Student: The target is a DUF3718 domain-containing protein from Limnobaculum: MRAMKIFLMLGALSCSAGAMATSVEQSCLDYGKKMMKNNPDMVALLKQAKIDSSSVIIERFEGKVGKQPVSTEVTAKINSAQEKLGAIFCLVNNDSPLYFHYFSVEE

The starting binder is a nanobody, numbered sequentially like the target: QVQLQESGGGLVQAGGSLRLSCAASGSISSNSLVGWYRQAPGKQRELVAVIIGGVEIYADSVKGRFTISRDNAKNTVYLQMDSLRPEDTAVYYCNALDRTGDFTFYWGQGTQVTVSS

A model of the two together, with the target as the first chain:
């Protein structure tokens, strides 16, 4: 009698975690809200801001904020539903923003 | 429209100096973001120096050797480059934010800096 070899194929369940990571430019905007917490008008403005994703510029920068290294410069335009709000500038260590500046619209 | 024109690039020996200029043809606010970037052959472009609201920020590789400055009367930004090294060889670009109208970032065409040993 031939013994039938049953191959158990253990299917590896690869859970590819769908990237739910915040973009670096969104992390910059969120950091800005945190840094401006003592300016309620600025916080309110930044909370309504949406990044224009087509405007995002990401450049290499090997420098420091204080003693902390940064590796990336990020700039982006921000808008509300009704109007252009200006632009943000950010210096980032890996995925952690360490410097933020907001440029308002000038008349 | 803002147009940016870099000048002052060239060939220089190691230890030498160059001064780059970035002249703007349109209105750029005295408080706008202005920066210098460089791209060496086969390398990623990088920020070299930026002025934001009177604060000067430099890359570690150039700190103490390069100085960014602005002359608002001439609508011009400068990069003074001292103690130049062969590693500073690159095309240098200026970049400026137009804070009026559409909030456009403008780039210059670039100027070549070549540092020979």

Where do they meet?

Tutor: Mostly on the target's strands, where Phe61, Phe89, Leu91 and Phe103 offer a hydrophobic surface, alongside charged residues such as Lys84 and Glu106. All structures and binding changes here are computed predictions, not measurements. Each mutant is built on and compared with the reference, the best design so far.

Student: Binder Ser29 hydrogen-bonds to target Glu106, and Val50 grazes target Phe89. Does p.Ser29Val with p.Val50Ile bind more tightly?

Tutor: No, predicted binding is far weaker. Ile50 rests against Phe89, but Val29 only brushes Glu106. Losing the hydroxyl may be costly, though neither mutation is isolated.

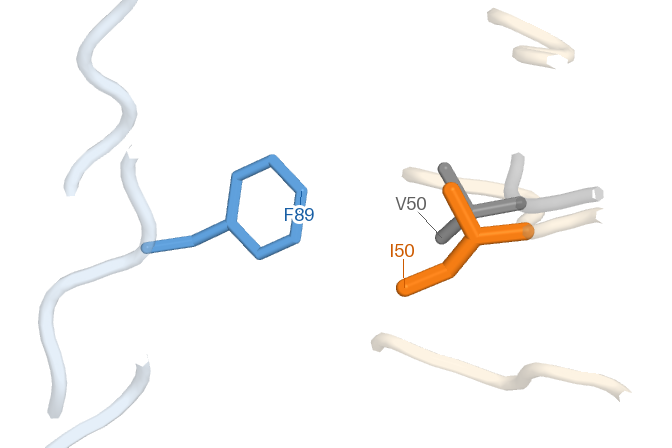
p.Val50Ile beside target Phe89, with the old side chain gray, the new one orange and the target blue. Dashes in these pictures mark polar contacts in a single prediction; the text counts only contacts that most of the models share.

Student: Binder Asn31 hardly reaches target Phe103. With p.Asn31Ile, would binding strengthen?

Tutor: No, it is predicted to weaken sharply. Ile31 finds no stable partner. Despite gains elsewhere, binder Ser29 loses Glu106 and Leu33 loses target Phe89 and Phe103, suggesting that Asn31 helps position CDR1.

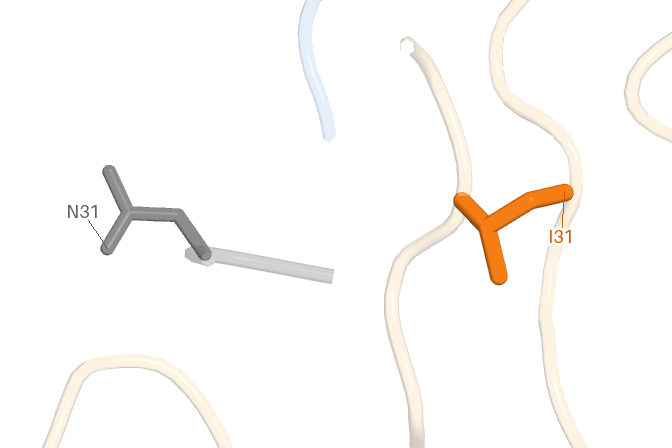
p.Asn31Ile, with the old binder laid onto the new pose and no target residue close enough to draw.

Student: Binder Leu97 lies against target Ala87 and Phe103, while Asp102 bonds through its backbone to target Lys77 and salt-bridges Lys84. Is p.Leu97Tyr with p.Asp102Trp stronger or weaker?

Tutor: Much weaker, as modelled, with no reliable placement. Added bulk or the lost charge pair could be responsible.

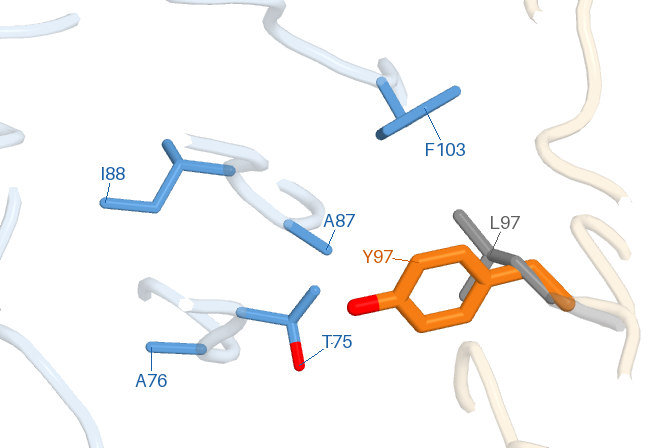
p.Leu97Tyr near target Thr75, Ala87 and Phe103.

Student: Binder Ile57, in CDR2, touches target Phe61, Leu91 and Tyr99. Is p.Ile57Phe an upgrade?

Tutor: Yes, a predicted upgrade, and it becomes the reference. The partners stay the same, so the ring probably fills this aromatic-rich patch more fully.

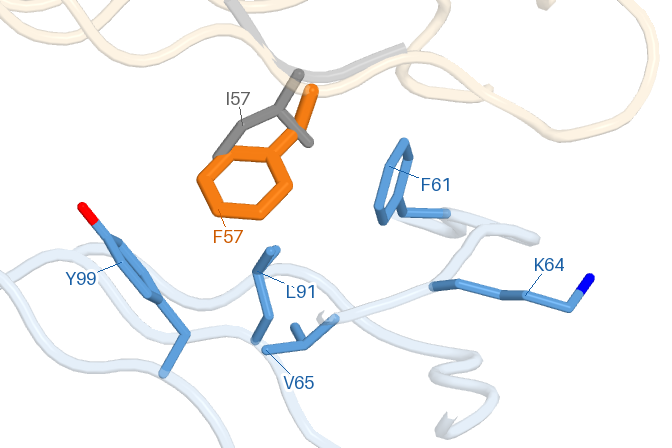
p.Ile57Phe among target Phe61, Leu91 and Tyr99.

Student: Binder Phe57 now occupies that patch, and Ala59 also meets target Phe61. Does p.Phe57Trp with p.Ala59Val tighten binding?

Tutor: No, predicted binding falls steeply and the pose becomes uncertain. Enlarging both may crowd the space around Phe61.

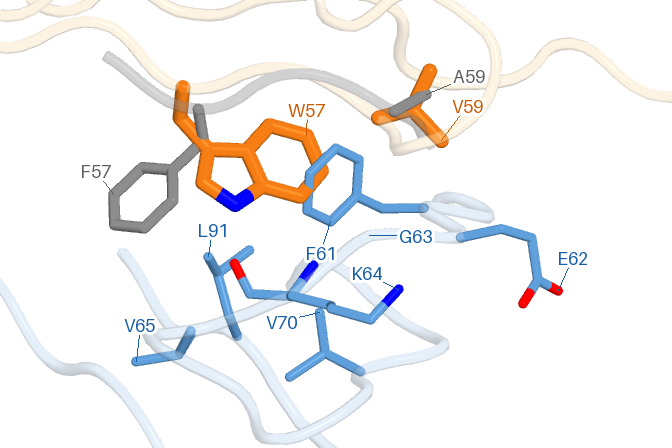
p.Phe57Trp and p.Ala59Val laid onto the earlier pose, near target Phe61 and Leu91.

Student: Binder Val50, Leu97 and Phe105 contact target Phe89, Phe103 and Thr75, respectively. Would p.Val50Phe, p.Leu97Phe and p.Phe105Leu strengthen binding?

Tutor: No, it is expected to stay about the same. Phe50 adds target Phe61 and Leu91, and Phe97 adds Thr75 and Ala87. Leu105 trades Thr75 for target Ile57, while binder Phe57 loses Phe61. Gains and losses may cancel.

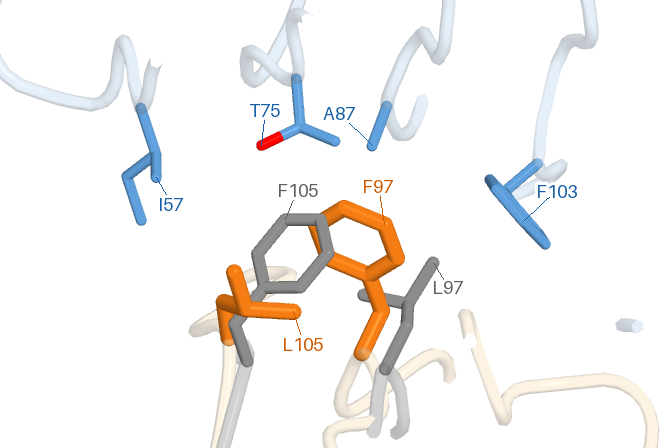
p.Leu97Phe and p.Phe105Leu near target Ile57, Thr75, Ala87 and Phe103.

Student: Binder Leu33 sits against target Phe89 and Phe103, and Phe105 against target Thr75. Stronger or weaker with p.Leu33Asp and p.Phe105Tyr?

Tutor: Far weaker in the prediction. Asp33 holds no lasting contact, and Tyr105 merely skims target Phe103. A carboxylate probably suits those rings poorly, though the tyrosine may share the blame.

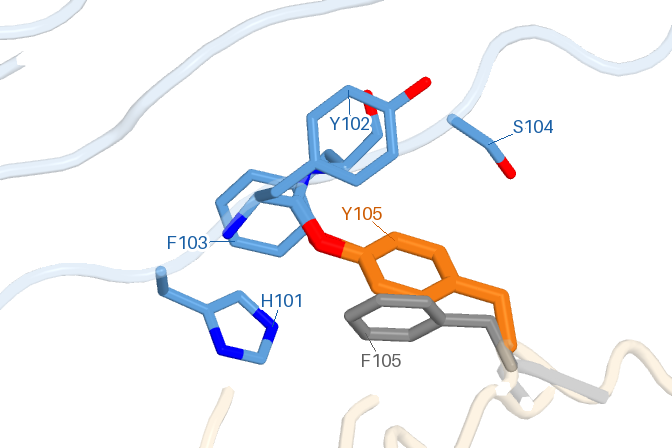
p.Phe105Tyr near target His101 and Phe103, with the old binder laid onto the new pose.

Student: Binder Leu97 leans on target Phe103. Is p.Leu97Asp alone an upgrade?

Tutor: No, a large predicted downgrade, without a dependable pose. Burying a charge against a nonpolar surface likely costs hydration with nothing in return.

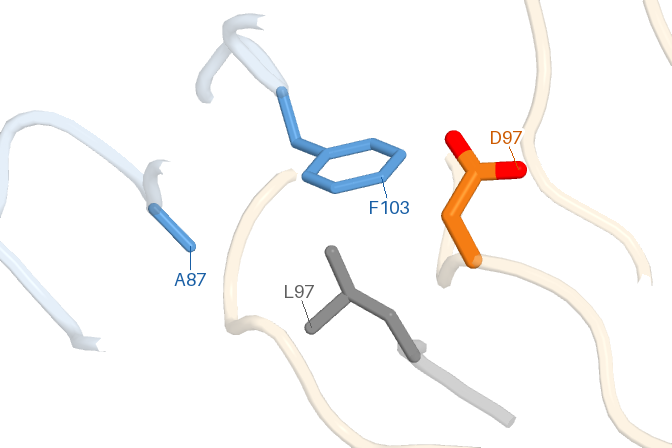
p.Leu97Asp beside target Ala87 and Phe103.

Student: Besides that Leu97 contact, binder Thr100 grazes target Glu106, and binder Phe103 covers target Gly86, Ala87 and Phe103 through Val105. Do p.Leu97Ile, p.Thr100Ser and p.Phe103Leu bind more tightly?

Tutor: No, predicted binding is essentially unchanged. Ile97 and Ser100 keep their predecessors' contacts, while Leu103 meets target Lys77, Lys84, Gly86 and Val105. The binder's ring at 103 seems dispensable.

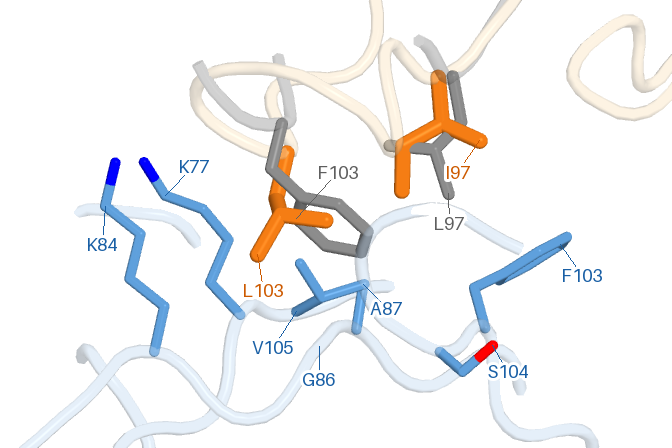
p.Phe103Leu and p.Leu97Ile near target Lys77, Lys84, Gly86 and Phe103.

Student: Binder Val34 has no stable target contact, and Ile52 touches target Phe89, His101 and Phe103. Would p.Val34Ala with p.Ile52Val strengthen binding?

Tutor: Yes, in the prediction, and both join the reference. Val52 keeps the same partners and Ala34 still has none, so the contacts don't explain the gain.

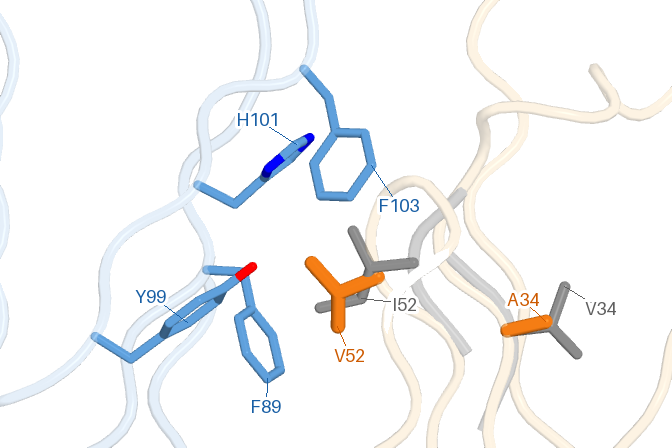
p.Ile52Val and p.Val34Ala, with target Phe89, His101 and Phe103.

Student: Binder Phe57 meets target Phe61, Leu91 and Tyr99. Binder Arg99 lies on target Phe103, hydrogen-bonds to Ser104, and holds Glu106 by backbone bond and salt bridge. Stronger or weaker with p.Phe57Ile and p.Arg99Ile?

Tutor: Much weaker, by prediction. Ile57 keeps the patch and adds target Phe89. Ile99 retains Glu106 contact and the backbone bond, but loses the salt bridge, Ser104 and Phe103, although binder Asn31 now bonds to Glu106. Undoing the earlier gain at 57 and removing arginine's network probably both hurt.

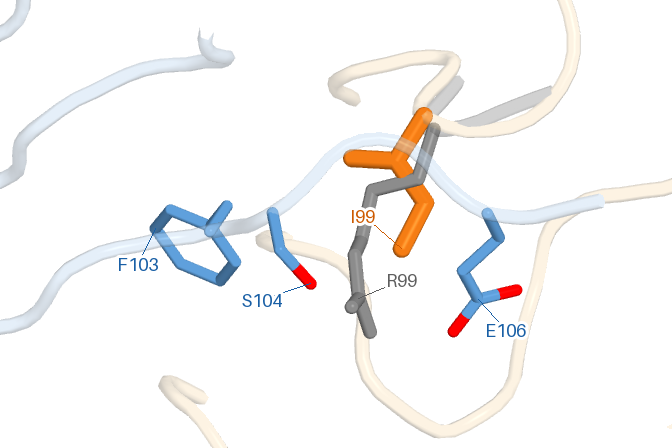
p.Arg99Ile near target Phe103, Ser104 and Glu106.

Student: Binder Val52 contacts target Phe89, His101 and Phe103, while Phe57 and Ala59 share target Phe61. Are p.Val52Leu, p.Phe57Tyr and p.Ala59Gly an upgrade?

Tutor: No, a severe predicted downgrade, with no trustworthy pose. Altered branching, an added hydroxyl or a looser backbone could each spoil the fit.

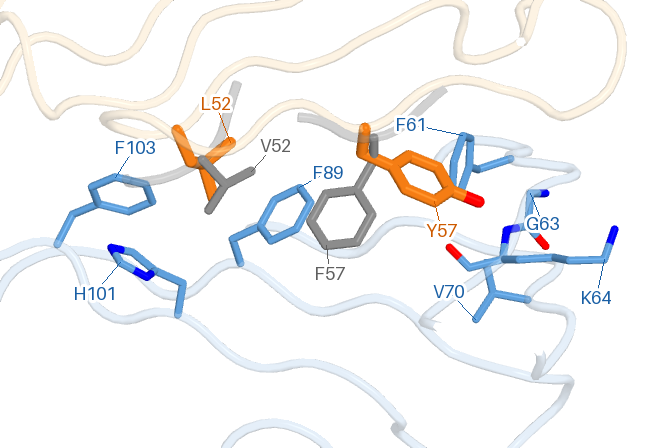
p.Phe57Tyr and p.Val52Leu laid onto the earlier pose, near target Phe61, Phe89 and His101.

Student: Return to binder Phe57 on its hydrophobic patch and Arg99 at target Glu106. Does p.Phe57Ser with p.Arg99Asp bind more tightly?

Tutor: No, predicted binding is far weaker and the placement unresolved. Serine likely leaves the patch uncovered, while aspartate would face a like charge.

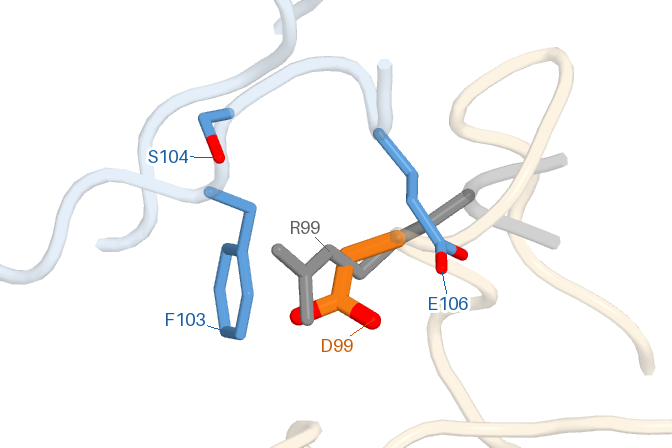
p.Arg99Asp near target Phe103, Ser104 and Glu106.

Student: Binder Gly53 brushes target His101 and Phe103, and Gly54 has no regular partner. Binder Phe103 touches target Lys77, Gly86, Ala87, Ser104 and Val105. Would p.Gly53Asp, p.Gly54Glu and p.Phe103Val strengthen binding?

Tutor: Yes, it is predicted to strengthen, and all three enter the reference. Asp53 settles against His101, while Glu54 stays free. Val103 keeps Gly86 and Lys77, including a backbone bond to the lysine. Binder Leu97 gains Ala87, and Asp102 gains contacts with target Lys77 and Lys84. The smaller valine may let CDR3 settle, but the credit can't be divided.

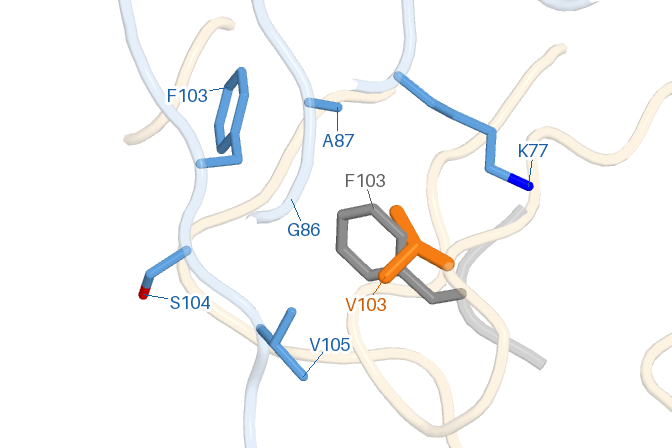
p.Phe103Val near target Lys77, Gly86 and Ala87.

Student: Binder Leu33 meets target Phe89 and Phe103, Tyr58 skims target Phe61 and Gly63, and Arg99 holds target Ser104 and Glu106. Stronger or weaker with p.Leu33Gly, p.Tyr58Glu and p.Arg99Lys?

Tutor: Weaker, as computed. Gly33 scarcely reaches Phe103, Glu58 remains peripheral, and Lys99 keeps only the backbone bond to Glu106. Positive charge alone apparently doesn't reproduce arginine's contacts, though losing leucine may matter too.

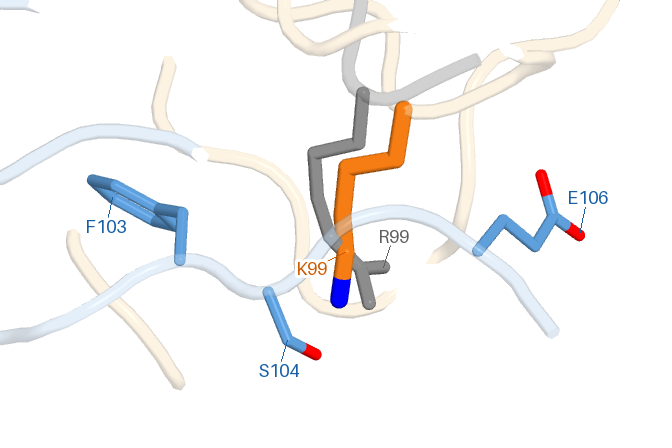
p.Arg99Lys near target Phe103, Ser104 and Glu106.

Student: Binder Ser32 just grazes target Phe103. Is p.Ser32Thr an upgrade?

Tutor: No, more of a predicted sidegrade. Thr32 touches just as lightly, so its extra methyl seems to find little to do.

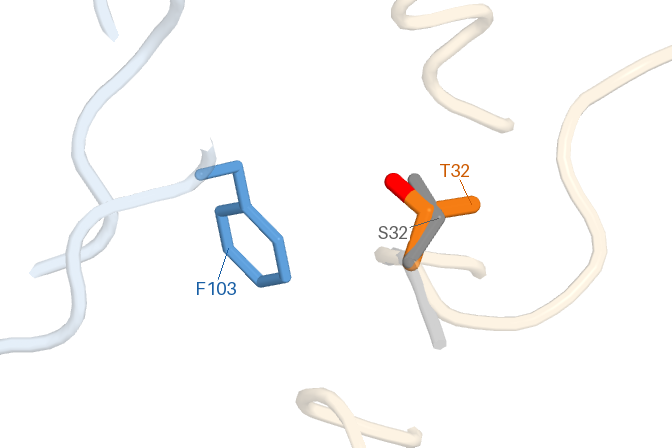
p.Ser32Thr beside target Phe103.

Student: Binder Asp53 contacts target His101, Leu97 target Ala87 and Phe103, and Val103 target Lys77 and Gly86. Do p.Asp53Leu, p.Leu97Asn and p.Val103Arg tighten binding?

Tutor: No, predicted binding drops sharply, leaving no credible pose. Asparagine at a nonpolar spot and arginine near target lysines are plausible causes, neither isolated.

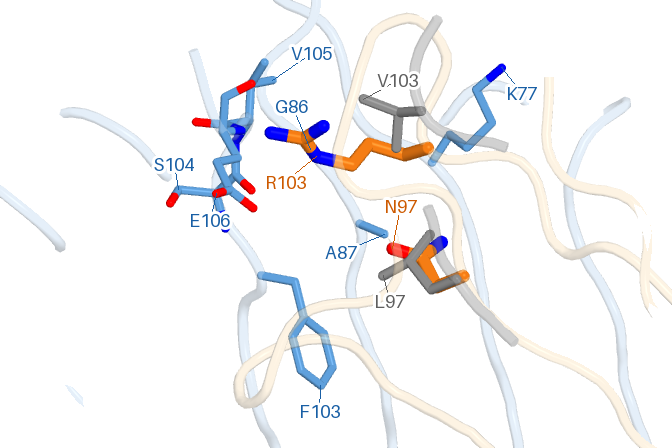
p.Val103Arg and p.Leu97Asn laid onto the earlier pose, near target Lys77, Lys84 and Phe103.

Student: Binder Thr100 rests on target Glu106, while Val55 and Gly101 only brush target Tyr99 and Lys84, respectively. Would p.Val55Ala, p.Thr100Gly and p.Gly101Arg strengthen binding?

Tutor: No, it is expected to stay similar. Ala55, Gly100 and Arg101 only graze target Tyr99, Glu106 and Val105, respectively. Binder Val52 gains Tyr99 while Asp102 loses some lysine contacts. The mutated positions look peripheral.

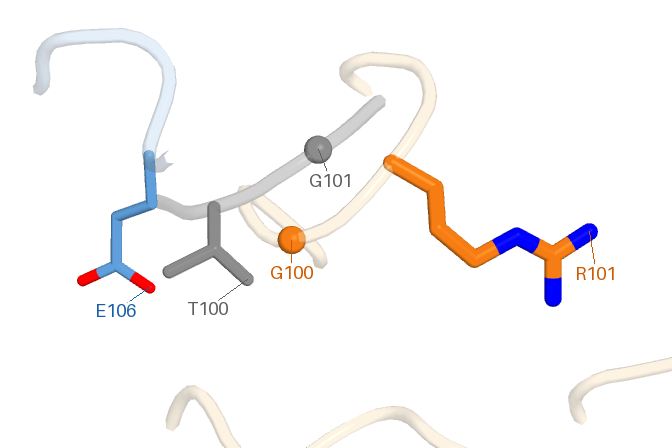
p.Thr100Gly and p.Gly101Arg near target Glu106.

Student: Binder Ser32 skims target Phe103, Leu97 contacts it and Ala87, and Thr100 meets target Glu106. Stronger or weaker with p.Ser32Gly, p.Leu97Met and p.Thr100Gly?

Tutor: Neither; predicted binding is comparable. Both glycines touch only lightly, and nearby CDR3 contacts reshuffle. Met97 keeps target Phe103, probably preserving the hydrophobic contact that matters.

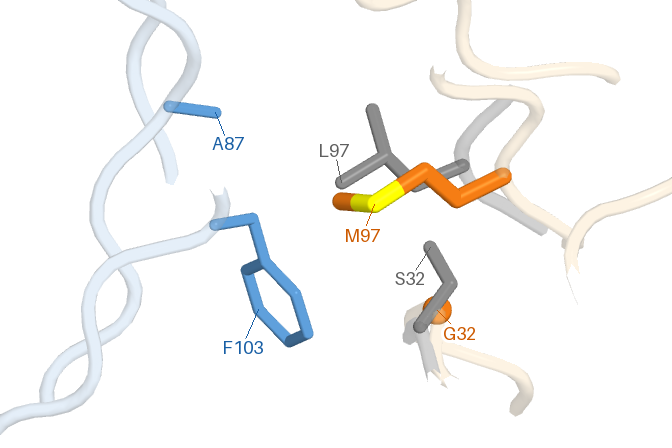
p.Leu97Met and p.Ser32Gly, with target Ala87 and Phe103.

Student: Which design is best overall?

Tutor: The one carrying p.Val34Ala, p.Ile52Val, p.Gly53Asp, p.Gly54Glu, p.Ile57Phe and p.Phe103Val. It is predicted to bind far better than the start, with a confidently modelled interface: QVQLQESGGGLVQAGGSLRLSCAASGSISSNSLAGWYRQAPGKQRELVAVIVDEVEFYADSVKGRFTISRDNAKNTVYLQMDSLRPEDTAVYYCNALDRTGDVTFYWGQGTQVTVSS

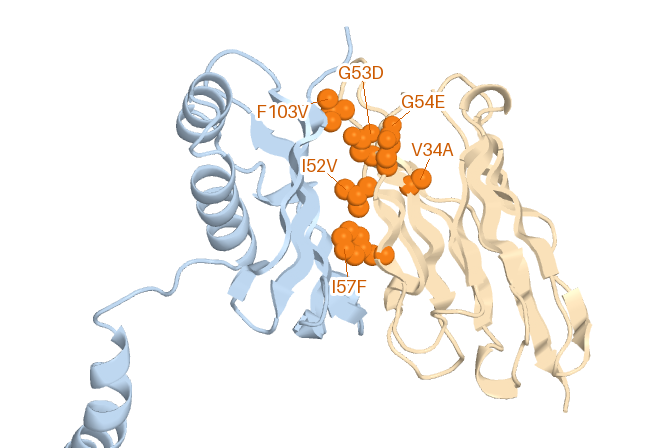
The final complex, with the target pale blue, the binder pale orange and side chains that differ from the start as orange spheres.

Student: So what does this target want?

Tutor: The predictions favor well-fitted hydrophobic side chains over its strands: binder Phe57 against target Phe61, Leu91 and Tyr99, Leu33 and Val52 against target Phe89 and Phe103, and a nonpolar residue at binder 97. A compact valine suffices at binder 103.

Around that core, they favor keeping binder Arg99 for target Ser104 and Glu106, Ser29 for Glu106, Asp102 for target Lys84, and Asn31, apparently for loop shape. Binder framework residues Tyr37, Arg45, Leu47 and Asp60 also bond to target Glu73, Glu59, Arg60 and Lys64, respectively, though no mutant tests them.

The predictions argue against aspartate at binder 97 and, less firmly because other mutations come along, against polar residues at 33 or 97, replacing Arg99, or going larger than phenylalanine at 57.